Nanobody design against bacterial glutaredoxin 2

Target, glutaredoxin 2: MKILYFKNDTCSVCKAIFPKIGNIAKQYDVNLEVIDVVKNPEVAGQKLIFTVPTIVFLEKGIELKRFSRNFSILEVQDFIERYNKIMSK

Starting nanobody (numbered sequentially, as is the target): DVQLQESGGGLVQAGGSLRLSCAASGSISSFTIMGWWRQAPGKEREFVARIIGKRLTDLADSVKGRFTISIDSAENTLALQMNRLKPEDTAVYYCFAFNDSDYWGQGTQVTVSS

Structure prediction before any mutation:
Amino acid sequence: MKILYFKNDTCSVCKAIFPKIGNIAKQYDVNLEVIDVVKNPEVAGQKLIFTVPTIVFLEKGIELKRFSRNFSILEVQDFIERYNKIMSK
Amino acid sequence: DVQLQESGGGLVQAGGSLRLSCAASGSISSFTIMGWWRQAPGKEREFVARIIGKRLTDLADSVKGRFTISIDSAENTLALQMNRLKPEDTAVYYCFAFNDSDYWGQGTQVTVSS
Repeated sequence: MKILYFKNDTCSVCKAIFPKIGNIAKQYDVNLEVIDVVKNPEVAGQKLIFTVPTIVFLEKGIELKRFSRNFSILEVQDFIERYNKIMSK
Repeated sequence: DVQLQESGGGLVQAGGSLRLSCAASGSISSFTIMGWWRQAPGKEREFVARIIGKRLTDLADSVKGRFTISIDSAENTLALQMNRLKPEDTAVYYCFAFNDSDYWGQGTQVTVSS
């Protein structure tokens, strides 16, 4: 599983969320990619990113879930735990 | 409120085949992951097969080459084709579906006699 974190440099919510998403990625050993939508407009366009912060979860290129607008870090963590349970062997 | 209902279980001799189906009350296109788990008497529930995004399949090592998972969008069902069945495949087979919530069927019994 891979996490895409879409942000820009003027987004105060993005700055507040970033250390929390970074800690979650370390805790669950998930690959985190940070994407600045101003510096990478093609990537943001291809993923249809209309707001920041936006969190997108991928499994081998397949989008599993995204969080944008009104979400909490607890919801993100809950999704990862549910996903890991289903993907266990 | 999604409900999953398994069918196609039963008694079969070793070496035989069965096809399990899982019907969903809502559209299966809303799920990013669907699959099958099983539970034998006295054992924990174990993974059998899953399909991600209707195309990426993963199977437990114990069933690779014998089982095939597929989605029939026209029938709105998930299927598990089980070939060359062994007595150790005897279990209750549970359908599951995953999106914003987790959904489980009630299970269907598969019994493989020697």

Every structure and every effect on binding described here comes from computation, not from experiment.

Step 1. The binder receives R50V, G53R and R55Q, all in CDR2, and predicted binding is improved. R50 gives up hydrogen bonds to the backbone of target I86, M87 and S88, leaving a valine that only grazes target K89. Where G53 hardly reached target I62, arginine lies against I62 and L64 and hydrogen bonds to the L64 backbone. Q55 keeps its predecessor's contact with target I62. The new grip on the strand plausibly outweighs the lost bonds, which include those from binder N99 and S101 to target R82. This design becomes the baseline.

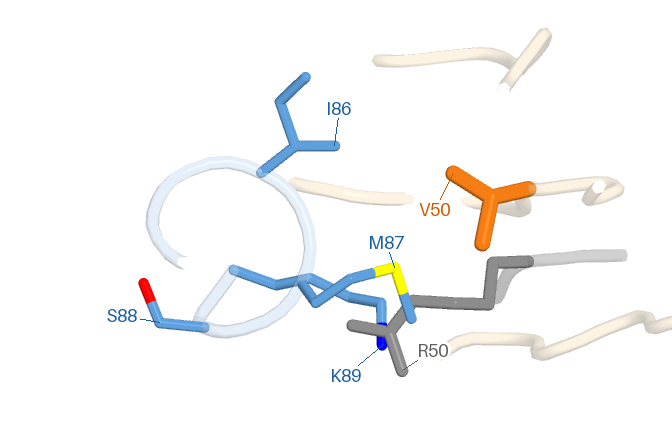
R50V beside target I86, M87, S88 and K89, with the old side chain gray, the new one orange and target residues blue. Only one of the repeated predictions is pictured each time, with dashes for its possible hydrogen bonds; the text counts only contacts that most of the models share.

Step 2. With R53N in CDR2 and S101E in CDR3, predicted binding is greatly reduced. The shorter N53 still meets target I62 but no longer covers L64, and its hydrogen bond shifts to the backbone of target E63. Binder L56 also loses target I62. Position 101 only skims target R82 either way, so looser packing on the strand is the likelier cause. The baseline stands.

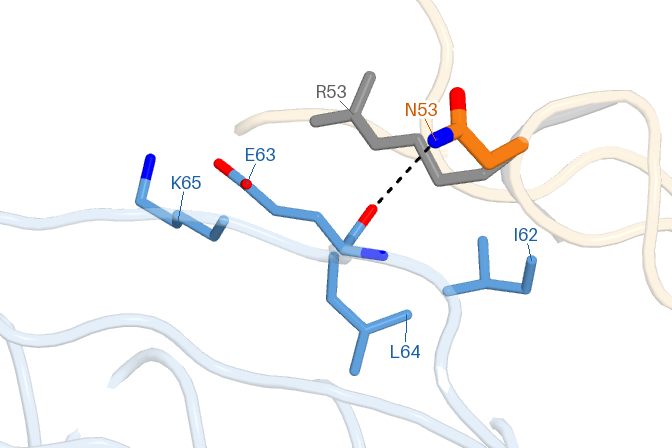
R53N with target I62, E63, L64 and K65.

Step 3. T32S in CDR1 and F98A in CDR3 leave predicted binding sharply reduced, and the variant has no reliable pose. In the baseline, T32 contacts target L64 and Y83 and hydrogen bonds to the L64 backbone, while F98 rests on target F79, R82 and I86. Both replacements remove nonpolar surface, and losing the phenyl ring probably leaves the larger gap. Neither is kept.

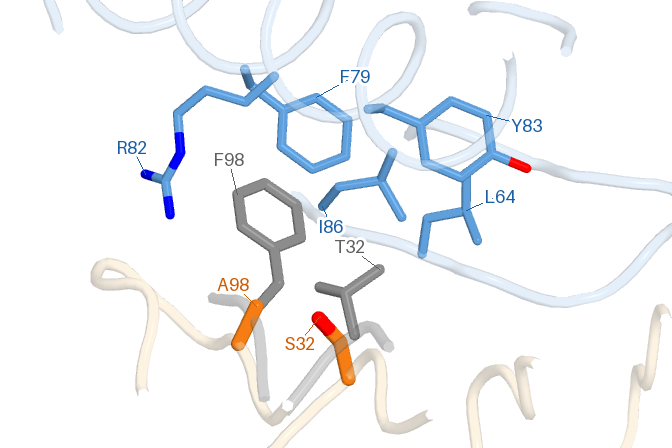
F98A and T32S with target L64, F79, R82, Y83 and I86.

Step 4. The next pair is T32D and L56N in CDR2. Predicted binding is greatly reduced, and the binder cannot be placed with confidence. Aspartate would bring a charge next to target L64 and Y83, while asparagine would put an amide where leucine lies against target E59, K60 and I62. Shielding polar groups from water is costly, which may explain why the pair fares poorly. The baseline is retained.

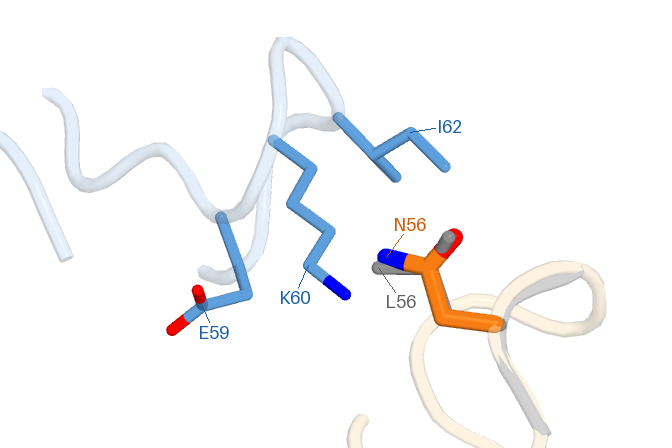
L56N, overlaid on the earlier design's pose, with target E59, K60 and I62.

Step 5. When T32V and R53P are combined with F96Y in CDR3, predicted binding is much reduced. No dependable pose emerges, so explanations rest on the old contacts. Valine lacks the threonine hydroxyl, and tyrosine adds one where F96 meets target I86. Proline constrains the loop and cannot donate a hydrogen bond as R53 does to the target L64 backbone. All three are discarded.

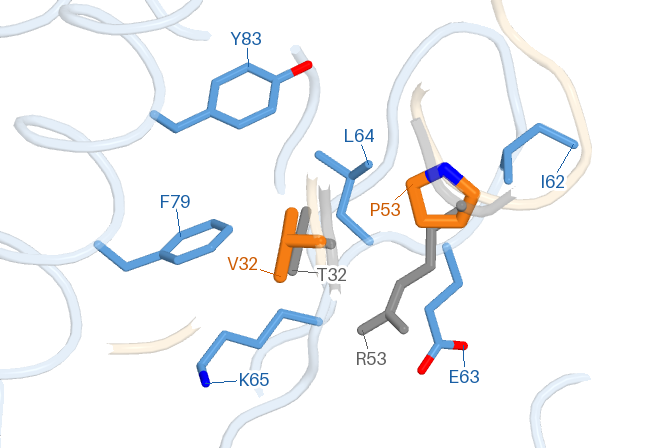
T32V and R53P with target I62, L64, F79 and Y83.

Step 6. Three CDR3 replacements, F96T, F98Y and S101L, give greatly reduced predicted binding and an uncertain placement. The baseline's two phenylalanines both contact target I86, and F98 extends to target F79 and R82. Shrinking one and adding a hydroxyl to the other may spoil their fit on this helix. S101 has little contact to lose, though leucine's effect cannot be separated out. The baseline holds.

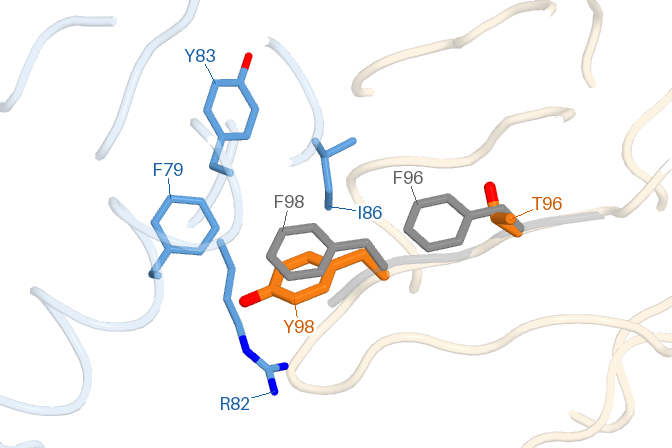
F98Y and F96T, overlaid on the earlier design's pose, with target F79, R82, Y83 and I86.

Step 7. L56P is paired with D100W in CDR3, and predicted binding is reduced by a wide margin, without a trustworthy pose. D100 forms a salt bridge with target K65 and a backbone hydrogen bond to target R82. Tryptophan cannot supply that charge, and proline would probably cover less of target E59, K60 and I62 than leucine does. The pair is dropped.

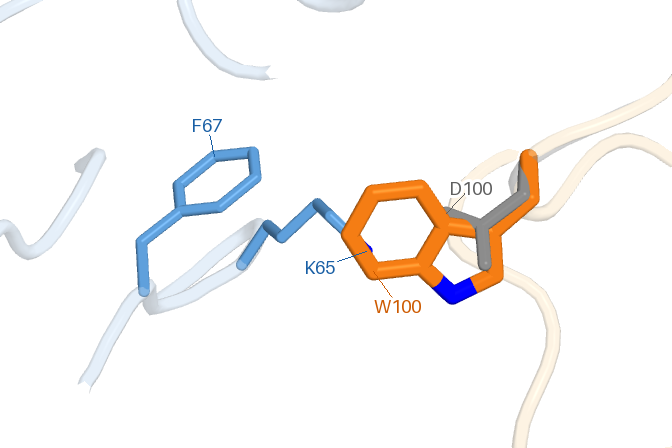
D100W, overlaid on the earlier design's pose, with target K65 and F67.

Step 8. L56I is paired with D102E in CDR3, and predicted binding is improved. Isoleucine meets the same target residues as leucine, E59, K60 and I62, and E102 remains at the fringe of target R82 and I86. The contacts do not explain the gain, although both replacements preserve the character of the old side chain. Both enter the baseline.

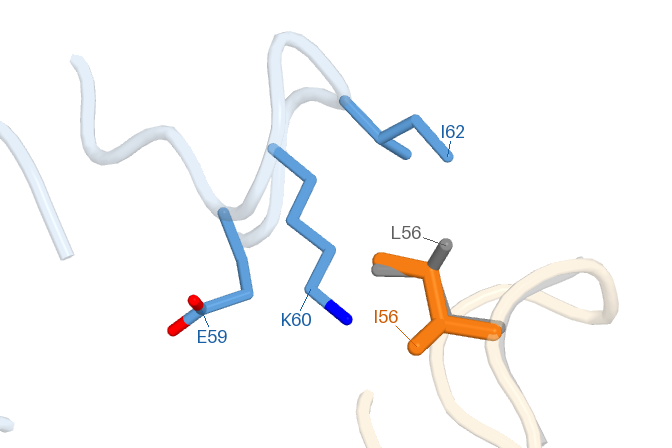
L56I with target E59, K60 and I62.

Step 9. Under I33L in CDR1, F96L and E102Y, predicted binding is greatly reduced and no convincing complex forms in the model. Baseline I33 sits against target Y83, I86 and M87, and F96 shares the I86 contact. Leucine keeps both positions hydrophobic but changes their shapes, which may matter on this helical surface. Tyrosine also removes a negative charge near target R82. None is carried forward.

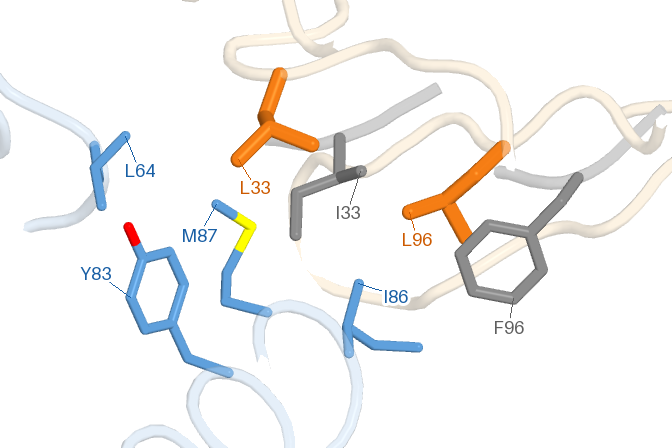
I33L and F96L with target L64, Y83, I86 and M87.

Step 10. R53S, D100Y and E102F together leave predicted binding heavily reduced, with the pose unresolved. Serine is probably too short to span target I62 and L64 as arginine does. The aromatic replacements remove the partner of target K65 and the acid near target R82, so both packing and charge pairing may suffer. The baseline is kept.

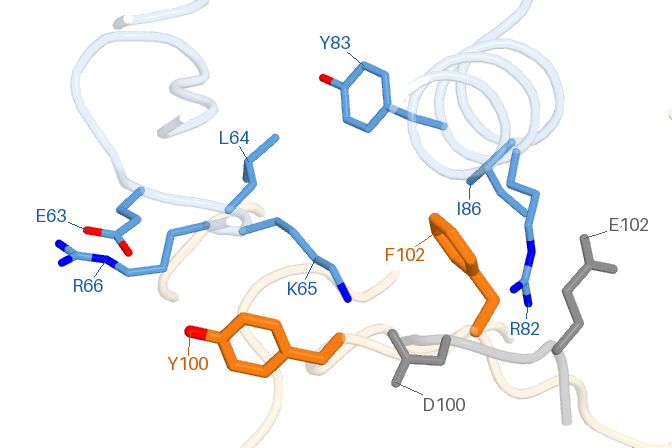
E102F and D100Y with target K65, R66, R82 and I86.

Step 11. V50R and K54Q in CDR2 accompany S101G, and predicted binding is reduced. The restored R50 contacts target M87 and hydrogen bonds to the target I86 backbone, and binder E102 gains a salt bridge with target R82. However, binder T32 loses target Y83, and binder I33 loses M87. Positions 54 and 101 make little or no contact, so the arginine may be gaining its interactions at the expense of CDR1 packing. The baseline keeps V50.

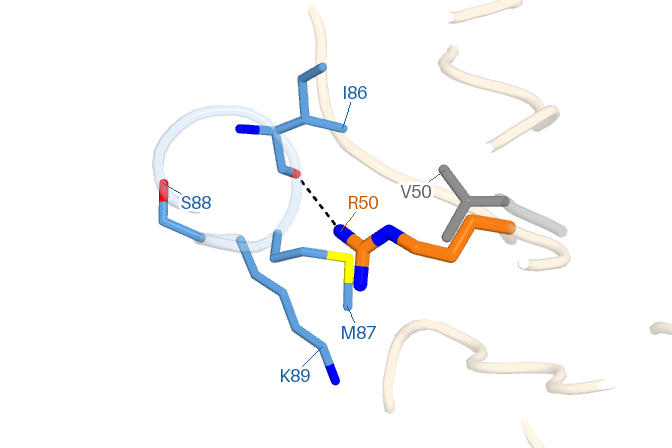
V50R with target I86, M87, S88 and K89.

Step 12. For I33V, R53G and I56L, predicted binding is greatly reduced. V33 keeps target Y83 but falls short of I86 and M87. Glycine gives up both the packing on target L64 and the hydrogen bond to its backbone, and scarcely reaches I62. L56 has the same partners as I56. The contacts point to position 33 or 53 without deciding between them, and the variant is set aside.

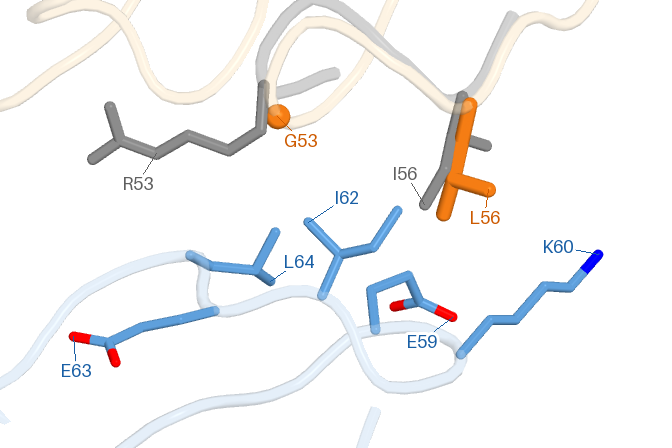
I56L and R53G with target E59, K60, I62, E63 and L64.

Step 13. T32I is introduced with Q55R and T57I in CDR2, and predicted binding is improved. In the current baseline T32 contacts target L64, F79 and Y83; isoleucine keeps L64 and F79 and trades Y83 for K65. A larger aliphatic group plausibly suits this junction of strand and helix. R55 meets target I62 just as glutamine did, and position 57 has no persistent contact in either form. I32 is thus the most visible change, though it is not tested alone. All three join the baseline.

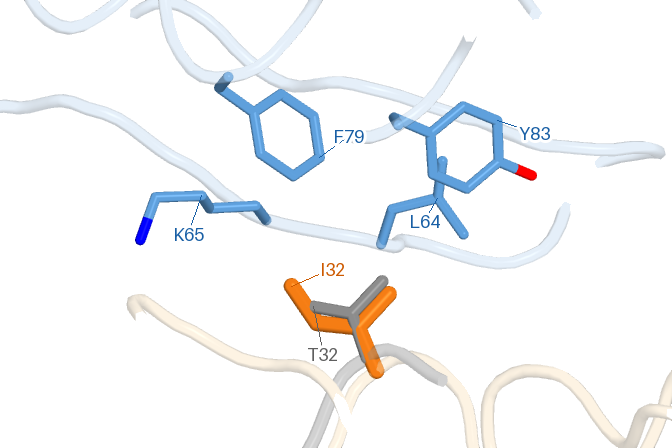
T32I with target L64, K65, F79 and Y83.

Step 14. Predicted binding with R53W, D100E and E102M is greatly reduced, and the binder's position is uncertain. A rigid indole may not follow target I62 and L64 as the flexible arginine does. E100 keeps its charge, but the extra methylene could misalign the salt bridge to target K65. Methionine replaces a residue that only brushes target I86. The baseline stays in place.

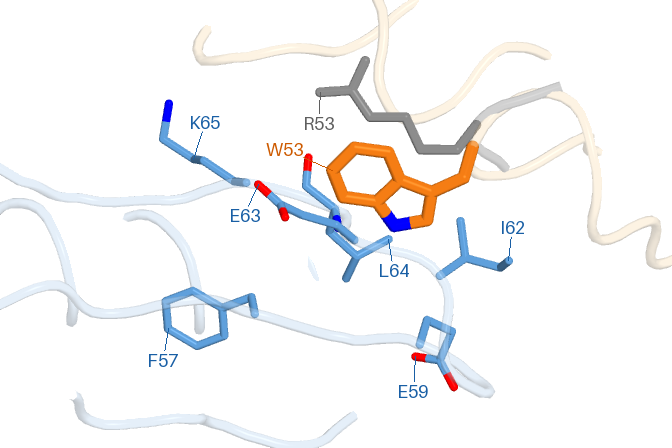
R53W, overlaid on the earlier design's pose, with target I62, E63, L64 and K65.

Step 15. R53L and E102D give strongly reduced predicted binding. Leucine preserves packing on target I62 and L64 but loses the hydrogen bond to the L64 backbone, and binder I32 loses target K65. D102 gains a salt bridge to target R82, which does not rescue the design. Since earlier baselines carried D102, the likelier inference is that hydrophobic contact alone is insufficient at position 53. Neither replacement is adopted.

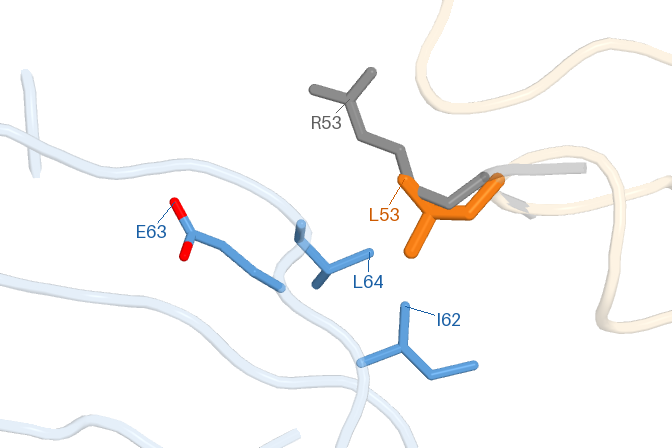
R53L with target I62, E63 and L64.

Step 16. The combination of I32Y, I56A and F98W leaves predicted binding greatly reduced. Y32 retains the old contacts and adds a hydrogen bond to target K65, and W98 adds target Y83. A56 keeps only target K60, losing E59 and I62. Nearby, binder V50 takes over target M87 from binder I52, and binder I57 forms a backbone hydrogen bond to target K60. The gap at 56 or crowding by the larger rings may outweigh the added contacts. The baseline stands.

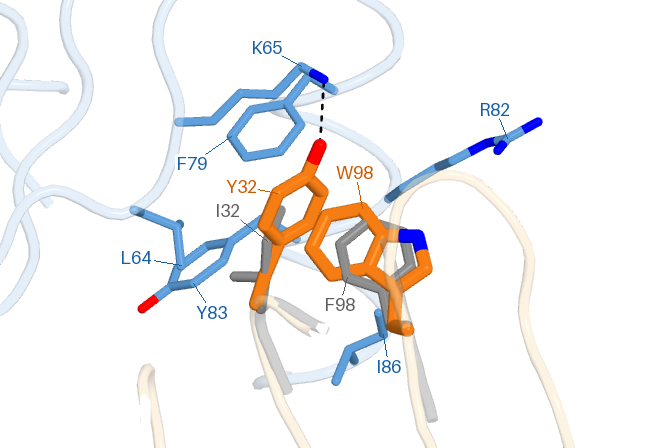
F98W and I32Y with target L64, K65, F79, R82, Y83 and I86.

Step 17. With V50I and R55F, predicted binding is essentially unchanged. Isoleucine lies against target M87 and K89, whereas valine only grazed K89. Phenylalanine contacts target I62, as arginine and glutamine both did, suggesting that position 55 accepts varied chemistry. The added packing brings no net benefit, so the baseline is retained.

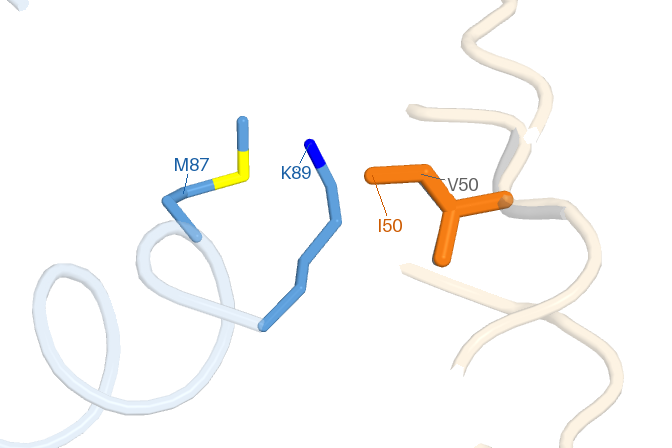
V50I with target M87 and K89.

Step 18. I33V, D58E in CDR2 and S101D leave predicted binding about level. V33 again loses target I86 and M87. E58 preserves the salt bridge to target K89, though not the packing against it, and D101 remains at the edge of target R82. Unless the other replacements compensate, valine is tolerated at 33, which makes R53G the stronger suspect in step 12. The baseline does not change.

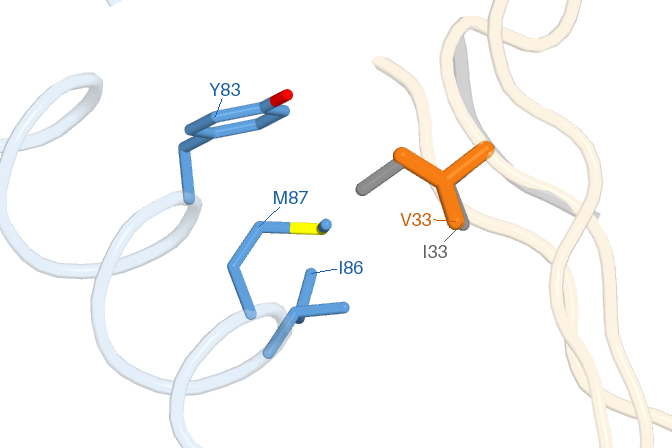
I33V with target Y83, I86 and M87.

Step 19. After I52Y in CDR2, F96M and E102D, predicted binding is greatly reduced. Tyrosine leaves target M87 for E59 and K60, while M96 and D102 both contact target I86. Binder R53 loses its packing on target L64, I32 loses target K65, and I33 loses target I86. New hydrogen bonds from binder R53 to the target E63 backbone and from binder S101 to target R82 do not compensate, nor does F98 reaching target Y83. The bulky Y52 may be displacing its neighbors. The variant is not kept.

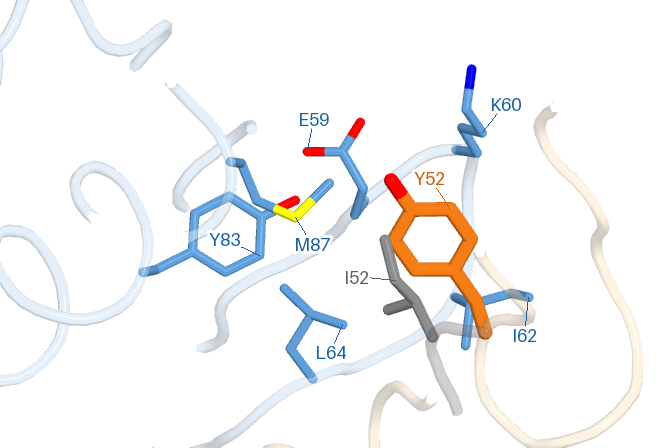
I52Y with target E59, K60, I62, L64, Y83 and M87.

The best design is the baseline from step 13, with predicted binding greatly improved over the start and a confidently modelled interface. It carries T32I, R50V, G53R, L56I, T57I and D102E, with position 55 back at arginine.

Final nanobody: DVQLQESGGGLVQAGGSLRLSCAASGSISSFIIMGWWRQAPGKEREFVAVIIRKRIIDLADSVKGRFTISIDSAENTLALQMNRLKPEDTAVYYCFAFNDSEYWGQGTQVTVSS

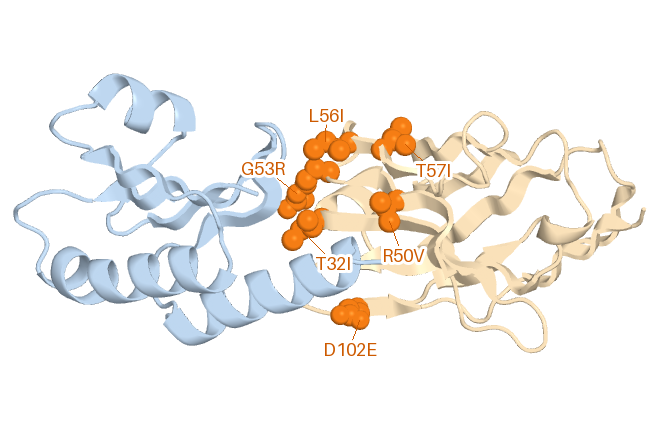
The whole final complex, with the target pale blue, the binder pale orange and side chains that differ from the start as orange spheres.

The predictions favor a binder that covers both the target strand around I62 and L64 and the helical face of F79, Y83, I86 and M87. Because replacements were always made in groups, each positional preference is an inference. On the strand, the clearest is arginine at binder position 53, which combines long-range packing with a hydrogen bond to the target backbone; every variant that replaces it fares much worse. Isoleucine suits binder positions 32 and 56. Against the helix, the predictions favor branched aliphatic residues at binder 33 and 52 and phenylalanines at 96 and 98.

Acidic residues complete the modelled interface, with binder D100 pairing with target K65 and an aspartate or glutamate at binder 58 pairing with target K89. Valine or isoleucine serves at binder 50, and position 55 is permissive. The predictions weigh against small or polar substitutes at binder 32, 56, 96 and 98, proline at 53 or 56, and larger aromatic rings at 32, 52, 98 and 100. They also disfavor gaining a hydrogen bond or salt bridge at the cost of packing on the target's strand and helix.